# Side-chain swaps in a minibinder against a Kwoniella 4'-phosphopantetheinyl transferase domain-containing protein

Target sequence: MIAGIGIDILSLTRFRTLLLKRDPYKVAKRICTEAEFELFGRLSMTGNATSTSTSTSTPTNSSFEENAEGSQVLERQLRFLSCRWALKEAAYKSLSAHLHGISWKDLHITHTKSGAPVLYPTQKDHRDRFDLIGSLSHDAGMVVGMVIAQFKK

Starting binder sequence: DSSREFSLNAKIFVDYDEDDDEILVFIFLRNEDLTKDEVKRIHDMIYDQITKILGRKIKLTLFVFR

Folding the sequences together gives this model.
């Protein structure tokens, strides 16, 4: 039985501006559980590229920027945080008739092997009452997060 | 403290039409900056997401106003 439905529509341009104005780590600390924040820390490092020291001597026109690497980090941060923002806002709205005072830390997001989001409440009492079914879609610089809350038996 | 405006101002309402056995979804979106194409894409994204979750057809109406 459906307990509620929530939606959040996020502009990536506005969200990027938020991350640039506020440190991405501060936003992550605000909205992520401890486990999620640990993941954020790892993706924020340049460890994907095994060696940034091989800045291949491709001769690009001088003036180059190494901000290309910083931009790639920011893009990973943007995708990680926008997903969680949209889904947690939608989840909060889907539960608003039944739960009050839910914080960002009361919701945790993982992903399946296929990359689909899996949301669950961090408090046992909430998990005992509700299953959350989330969906995230991205197009045209917009992110749409949707959550359907279902009563557990 | 009002929630920060990092998201579009959107509200969703769900109703059930018993006569047609159909789920009705209404979304109210306040935004001045969306183009017609962006609105259509948002509509299509939401339709696809909901129908996949529910496994059935819905009637979706998206109202956009300024």
């Amino acid at each position: 039985m459906i307990a509620g439905i929530g939606i959040d529509i996020l502009s990536l341009t506005r969200f990027r501006t938020l991350l640039l104005k506020r440190d991405p780590y501060k936003v992550a600390k605000r909205i992520c559980t401890e486990a999620e924040f640990e993941l954020f820390g790892r993706l924020s490092m340049t460890g994907n590229a095994t060696s940034t020291s091989t800045s291949t001597s491709t001769p690009t026109n001088s003036s180059f920027e190494e901000n290309a690497e910083g931009s790639q980090v920011l893009e990973r941060q943007l995708r990680f945080l926008s997903c969680r923002w949209a889904l947690k806002e939608a989840a909060y709205k889907s539960l608003s008739a039944h739960l009050h005072g839910i914080s960002w830390k009361d919701l945790h997001i993982t992903h399946t092997k296929s990359g689909a989001p899996v949301l669950y409440p961090t408090q046992k009492d909430h998990r005992d009452r509700f299953d959350l079914i989330g969906s995230l879609s991205h197009d045209a610089g917009m992110v749409v997060g949707m959550v359907i809350a279902q009563f557990k038996k | 403290d009002s929630s920060r405006e990092f998201s579009l101002n959107a509200k969703i309402f769900v109703d059930y039409d018993e006569d047609d056995d159909e789920i009705l979804v209404f979304i109210f979106l306040r935004n001045e900056d969306l183009t017609k194409d962006e609105v259509k894409r948002i509509h299509d994204m939401i339709y696809d997401q909901i129908t996949k979750i529910l496994g059935r057809k819905i009637k979706l109406t998206l109202f956009v106003f300024r």

The target was a 4'-phosphopantetheinyl transferase domain-containing protein from Kwoniella, possibly a single domain of it. The site lay mainly on its strands, where nonpolar Ile5, Ile7, Ile9, Val144, Met146 and Ile148 were joined by polar Asp8, Ser135, Ser137 and Asp139. Target helices added Arg14, Phe15, Leu18, Trp85, Glu89 and Lys93. The 66-residue binder met this surface with a loop near its N terminus, its first strand and its helix.

All structures and effects on binding described here were computed, and however reasonable they look, none was measured. Each mutant was made by swapping residues in the best binder so far, called the reference, and was compared with it.

1. With valine in place of Gln49 and tyrosine in place of Ile53, the mutant ranked far lower than the starting design. In the binder's helix, Gln49 had hydrogen-bonded to the target's Ser135 and to the backbone of Ser135 and Val144, while Ile53 had rested on target Ile133, Ser135 and Ile148. The mutant could not be placed reliably on the target. Valine lacks a hydrogen-bonding side chain and tyrosine needs more room than isoleucine, so either swap could have been responsible.

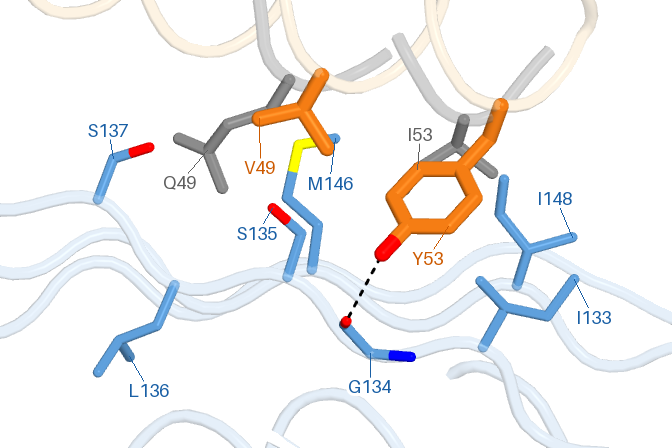
Valine in place of Gln49 and tyrosine in place of Ile53, with old side chains gray, new ones orange, and target residues including Ile133, Ser135 and Ile148 blue. In every panel, a dashed line is a polar contact in that particular model; the text counts only contacts that most of the models share.

2. Phenylalanine in place of Leu54 was predicted to be harmless but no real help, and the reference was kept. This helix leucine had only grazed the target's Ile2 and Ile148, whereas the larger ring settled against both. Binder Ile46 meanwhile lost contact with target Met146, which may have offset the gain.

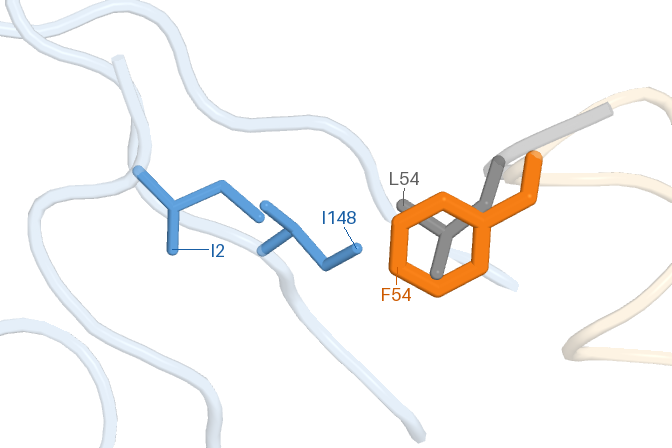
Phenylalanine in place of Leu54, beside target Ile2 and Ile148.

3. The calculation strongly disfavored phenylalanine in place of Ile42 combined with histidine in place of Gln49. Ile42, in the helix, had lain against the target's Ile9, and no dependable complex emerged for the mutant. A rigid histidine ring may have missed the hydrogen bonds of glutamine, or phenylalanine may have crowded the interface; the effects were not separated.

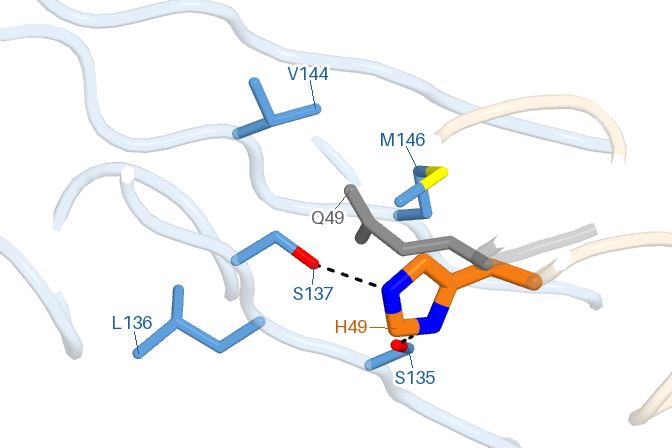
Histidine in place of Gln49, near target Ser135, Ser137, Val144 and Met146.

4. Lysine in place of Ser7 gave a poorer predicted binder. The loop serine had hydrogen-bonded to the target's Asp8 and Trp85. Although a positive charge might be expected to suit Asp8, the mutant's position on the target was uncertain, so there was no evidence that lysine replaced those bonds in this background.

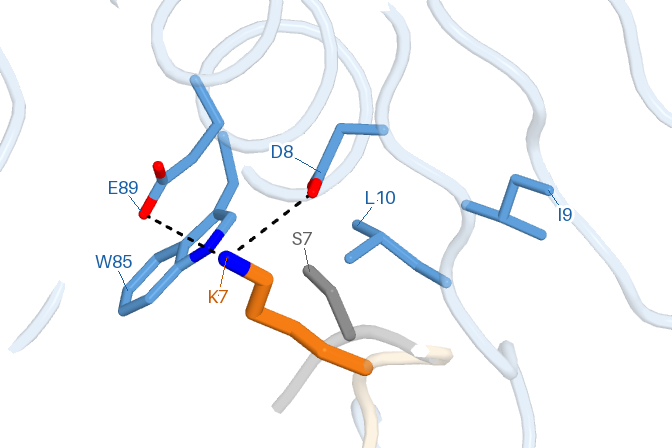
Lysine in place of Ser7, with target Asp8, Trp85 and Glu89.

5. Leucine in place of Val14 ranked higher, and this mutant became the reference. Both side chains reached from the binder's first strand to the target's Ile5, and elsewhere binder Gln49 lost its contact with target Met146. Leucine's extra carbon may have filled the nonpolar space more fully, but the contacts alone did not explain the gain.

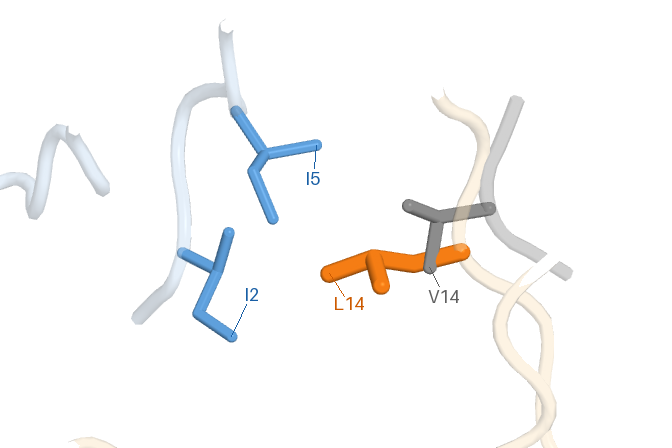
Leucine in place of Val14, beside target Ile2 and Ile5.

6. Arginine in place of Gln49 made the design far less likely to bind, by the model. Glutamine had fitted against the target's Ser135, Ser137 and Val144 and hydrogen-bonded to the backbone there, while the mutant found no convincing arrangement. An amide both donates and accepts hydrogen bonds, whereas the longer, charged arginine side chain only donates, so it probably could not fill the same role.

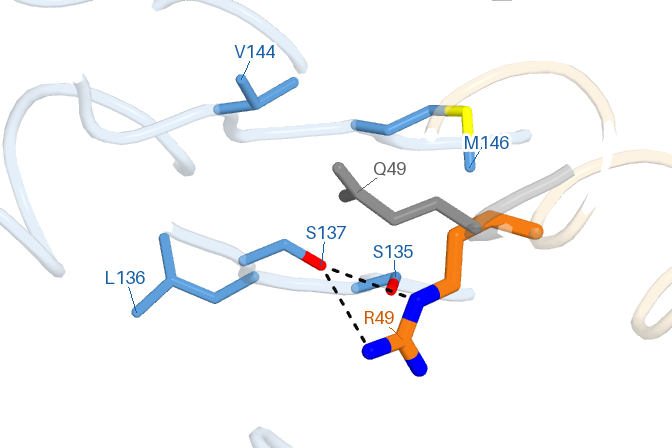
Arginine in place of Gln49, with target Ser135, Ser137 and Val144.

7. Aspartate in place of Phe6 was predicted to be very harmful. The ring of this loop residue had nestled among the target's Arg14, Phe15, Leu18 and Trp85, and its backbone had hydrogen-bonded to that of target Ser11. No reliable complex was obtained with aspartate. A short, charged group was presumably a poor substitute in this largely nonpolar pocket, even with an arginine nearby.

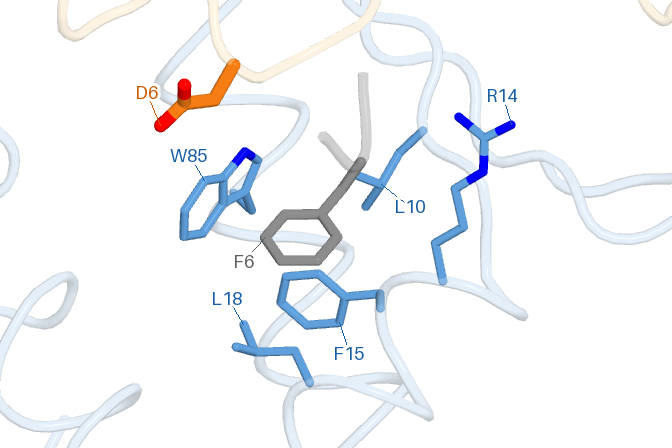
Aspartate in place of Phe6, laid onto the reference pose, with target Arg14, Phe15, Leu18 and Trp85.

8. Lysine in place of Ser7, together with threonine in place of Ile50, was favored by the calculation, and both swaps entered the reference. Where serine had hydrogen-bonded to the target's Asp8, lysine formed salt bridges with target Asp8 and Glu89 and lay against Leu10, though close to the like charge of Lys93. In the helix, the smaller Thr50 kept only a trace of isoleucine's contact with target Met146. Binder Gln49 regained contact with that methionine, and binder Ile42 left target Ile9. The salt bridges were a plausible benefit, but lysine alone had ranked lower in mutant 4, so any such benefit seemed to depend on Thr50 or the earlier Leu14. Neither new swap could be credited separately.

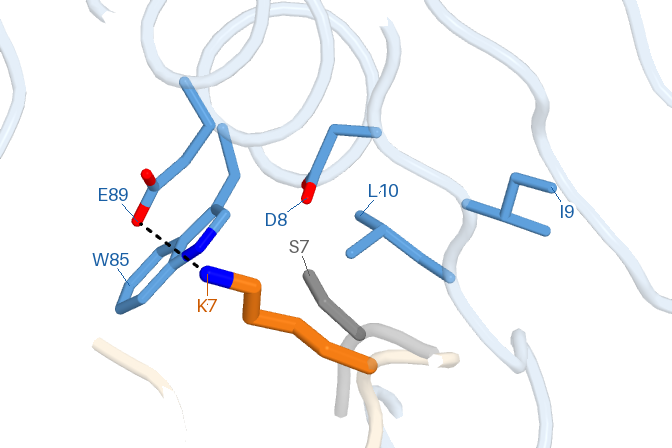
Lysine in place of Ser7, near target Asp8, Leu10 and Glu89.

9. Methionine in place of Ile46 produced a far better predicted binder, which was carried forward as the reference. Isoleucine had reached from the helix to the target's Ile7 and Met146, whereas methionine met target Val144 and Met146. New contacts arose between binder Leu14 and target Ile2, binder Ile27 and target Ile7, and binder Leu34 and target Met142. Those of binder Lys7 with target Leu10 and binder Arg41 with target Ala140 disappeared. The flexible, unbranched side chain may have let the binder's whole nonpolar face settle more closely.

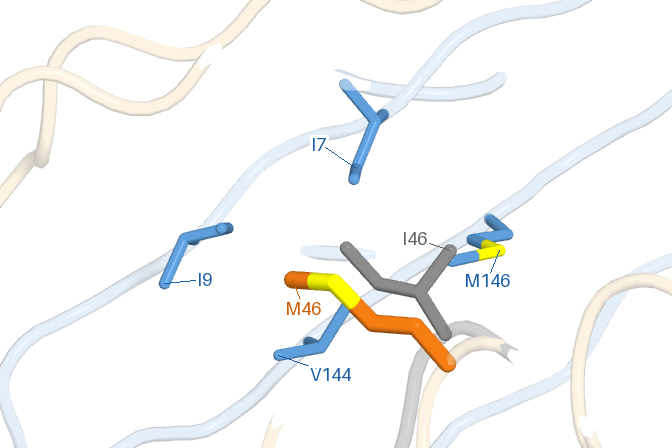
Methionine in place of Ile46, among target Ile7, Ile9, Val144 and Met146.

10. With methionine in place of Leu14, the mutant ranked far lower. The strand residue still touched the target's Ile2 and Ile5, and binder Met46 gained contact with target Ile9. However, binder Gln49 lost a hydrogen bond to target Ser135, and binder Thr50 drew away from target Met146. The longer side chain may thus have disturbed the seating of the helix while keeping its own partners.

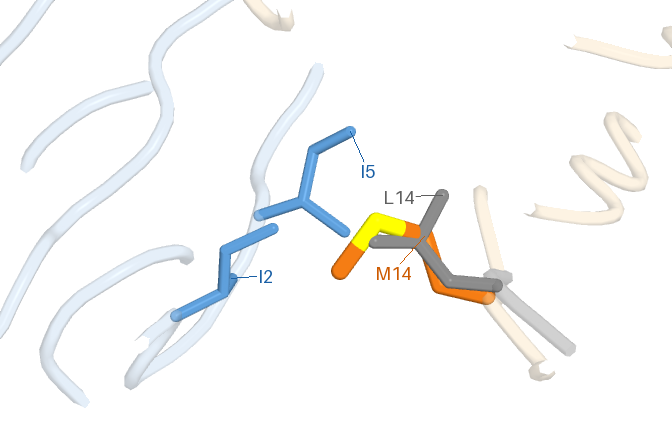
Methionine in place of Leu14, beside target Ile2 and Ile5.

11. Glutamate in place of Met45 was strongly disfavored by the calculation. The helix methionine had stretched across the target's Ser137, His138, Asp139 and Val144, and the mutant had no well-defined binding mode. Glutamate probably gave up nonpolar contact while bringing a negative charge close to target Asp139.

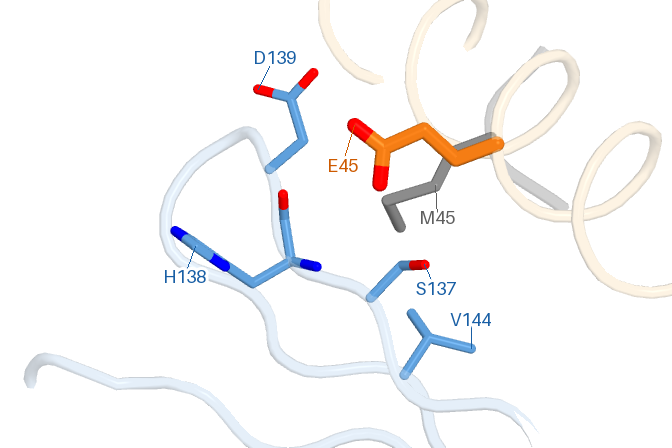
Glutamate in place of Met45, laid onto the reference pose, with target Ser137, His138, Asp139 and Val144.

12. Leucine in place of Ser3 and lysine in place of Met45 left the design much less likely to bind, by the model. Ser3, in the loop, had made no lasting contact with the target, so suspicion fell on the loss of Met45, although the mutant could not be positioned with confidence. Taken with mutant 11, this suggested that neither charge could stand in for methionine, despite the nearby target Asp139.

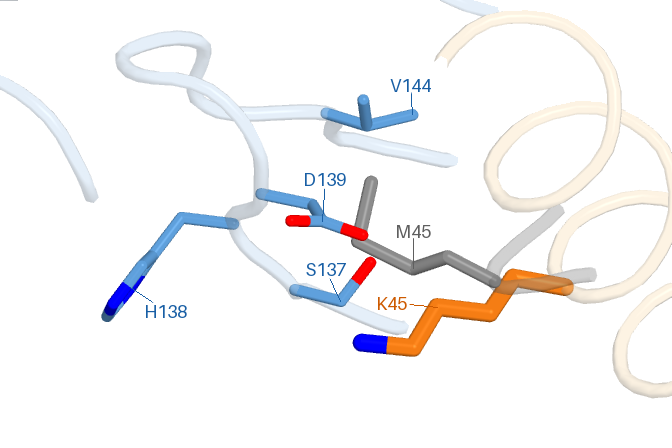
Lysine in place of Met45, near target Ser137, His138, Asp139 and Val144.

13. Leucine in place of Lys7 yielded a far poorer predicted binder. Lysine had formed salt bridges with the target's Asp8 and Glu89, and no trustworthy complex was found with leucine. Both serine and lysine could offer target Asp8 a polar partner, whereas leucine would presumably have covered the acidic patch without satisfying it.

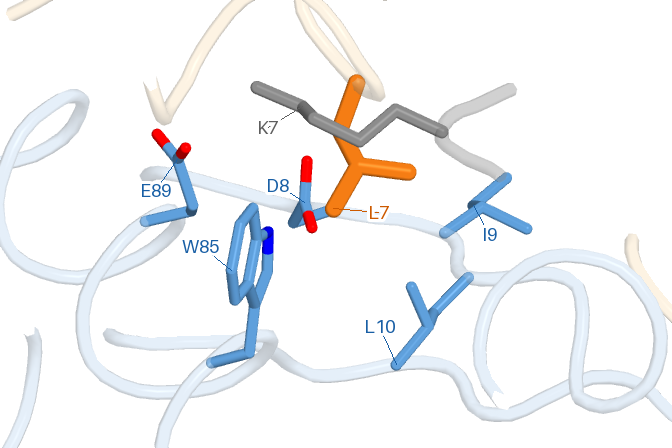
Leucine in place of Lys7, with target Asp8, Trp85 and Glu89.

14. The mutant with glutamine in place of Phe6 ranked far below the reference. The ring had been in contact with the target's Leu10, Arg14, Phe15, Leu18 and Trp85, and without it the binder's placement became uncertain. Since neutral glutamine fared badly, as aspartate had, the likely common cause was loss of the large aromatic surface.

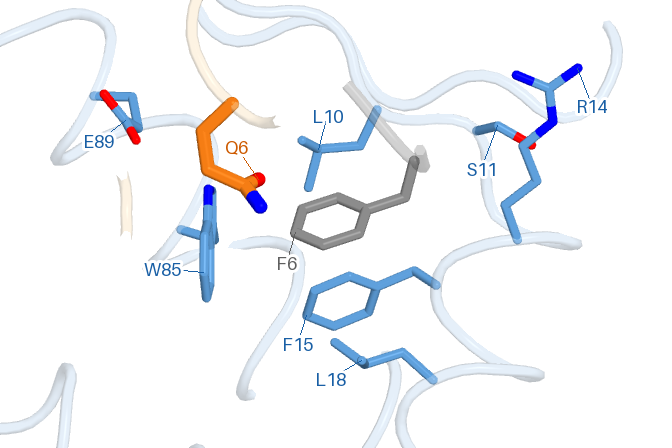
Glutamine in place of Phe6, laid onto the reference pose, with target Leu10, Arg14, Phe15, Leu18 and Trp85.

15. Arginine in place of Ile12 was predicted to be highly harmful. From the first strand, isoleucine had covered the target's Ile5, Gly6 and Ile7, and the mutant gave no credible bound structure. That nonpolar stretch probably offered a long, charged side chain little in return for its lost water.

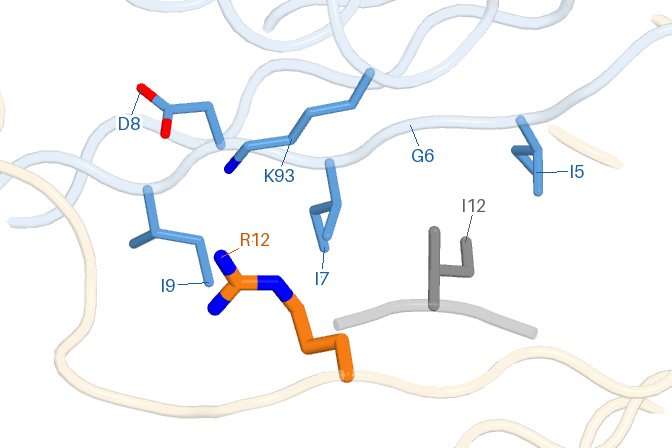
Arginine in place of Ile12, laid onto the reference pose, with target Ile5, Gly6, Ile7 and Lys93.

16. The calculation disfavored asparagine in place of Lys11 paired with glutamine in place of Glu38. Before and after, strand position 11 only brushed the target's Ile7, and helix position 38 rested on target Ala140. Elsewhere, binder Leu34 lost target Met142 and binder Ile42 lost target Asp139 and Ala140, while binder Lys7, Arg41 and Met46 gained target Leu10, Ala140 and Ile9, respectively. These mixed shifts neither explained the result clearly nor singled out one swap.

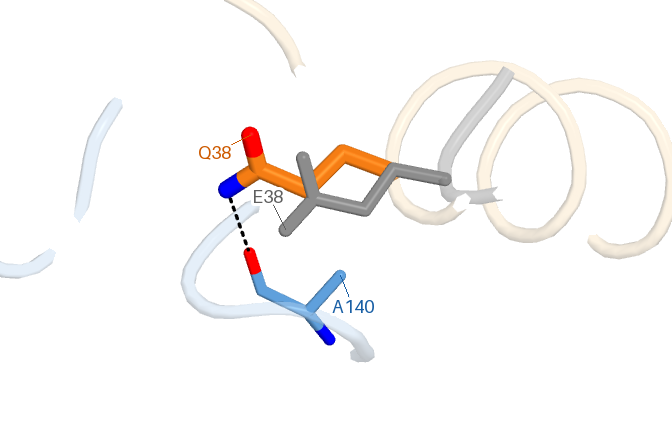
Glutamine in place of Glu38, beside target Ala140.

17. Leucine in place of Ser3, made alone, ranked lower. Unlike serine, it lay against the target's Leu18 and Arg22, and binder Arg4 gained a salt bridge with target Glu89, so the contacts did not account for the decline. The drop was milder than in mutant 12, which supported a harmful role for Lys45 there.

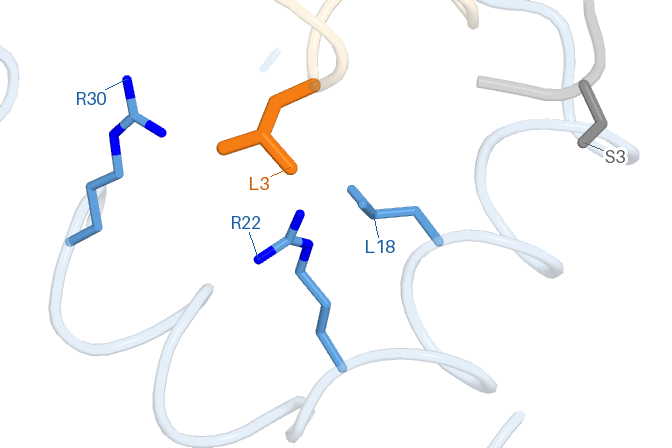
Leucine in place of Ser3, with the old binder laid onto the new pose, near target Leu18, Arg22 and Arg30.

The best design overall was mutant 9, a far better predicted binder than the start, with a confidently modelled interface. It carried lysine in place of Ser7, leucine in place of Val14, methionine in place of Ile46 and threonine in place of Ile50.

Final binder sequence: DSSREFKLNAKIFLDYDEDDDEILVFIFLRNEDLTKDEVKRIHDMMYDQTTKILGRKIKLTLFVFR

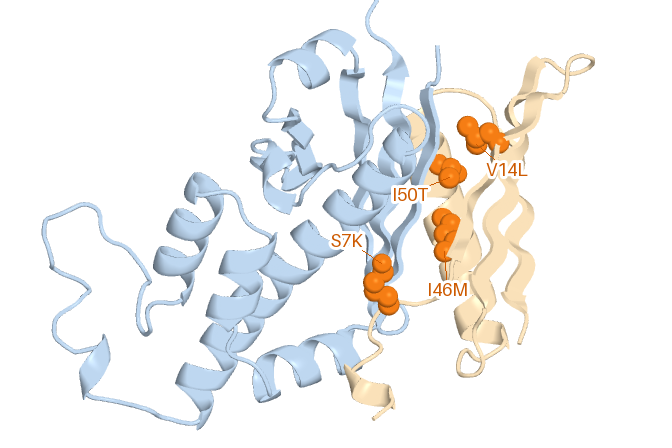
The whole final complex, with the target pale blue, the binder pale orange and the side chains that differ from the start as orange spheres.

In the binder's loop, the predictions favored an aromatic ring at position 6, set among the target's Phe15, Leu18 and Trp85, over an acid or an amide. At position 7 they favored a polar partner for target Asp8 over leucine. Lysine there also reached target Glu89, but it was part of an improvement only alongside binder Leu14 and Thr50. On the first strand they favored branched nonpolar residues over the target's Ile5 and its neighbours: isoleucine rather than arginine at 12, and leucine rather than valine or methionine at 14.

In the binder's helix, the predictions favored uncharged methionine at 45, methionine at 46 against target Val144 and Met146, and glutamine at 49 to hydrogen-bond with target Ser135 and the nearby backbone. Every mutant lacking that glutamine ranked far lower. Binder Ile42 and Ile53 also lay in the interface but were never changed alone, and the salt bridge from binder Arg41 to target Asp139 went untested. The predictions argued against putting charge at binder positions 6, 12 and 45, and gave no reward for added nonpolar bulk at positions 3 and 54.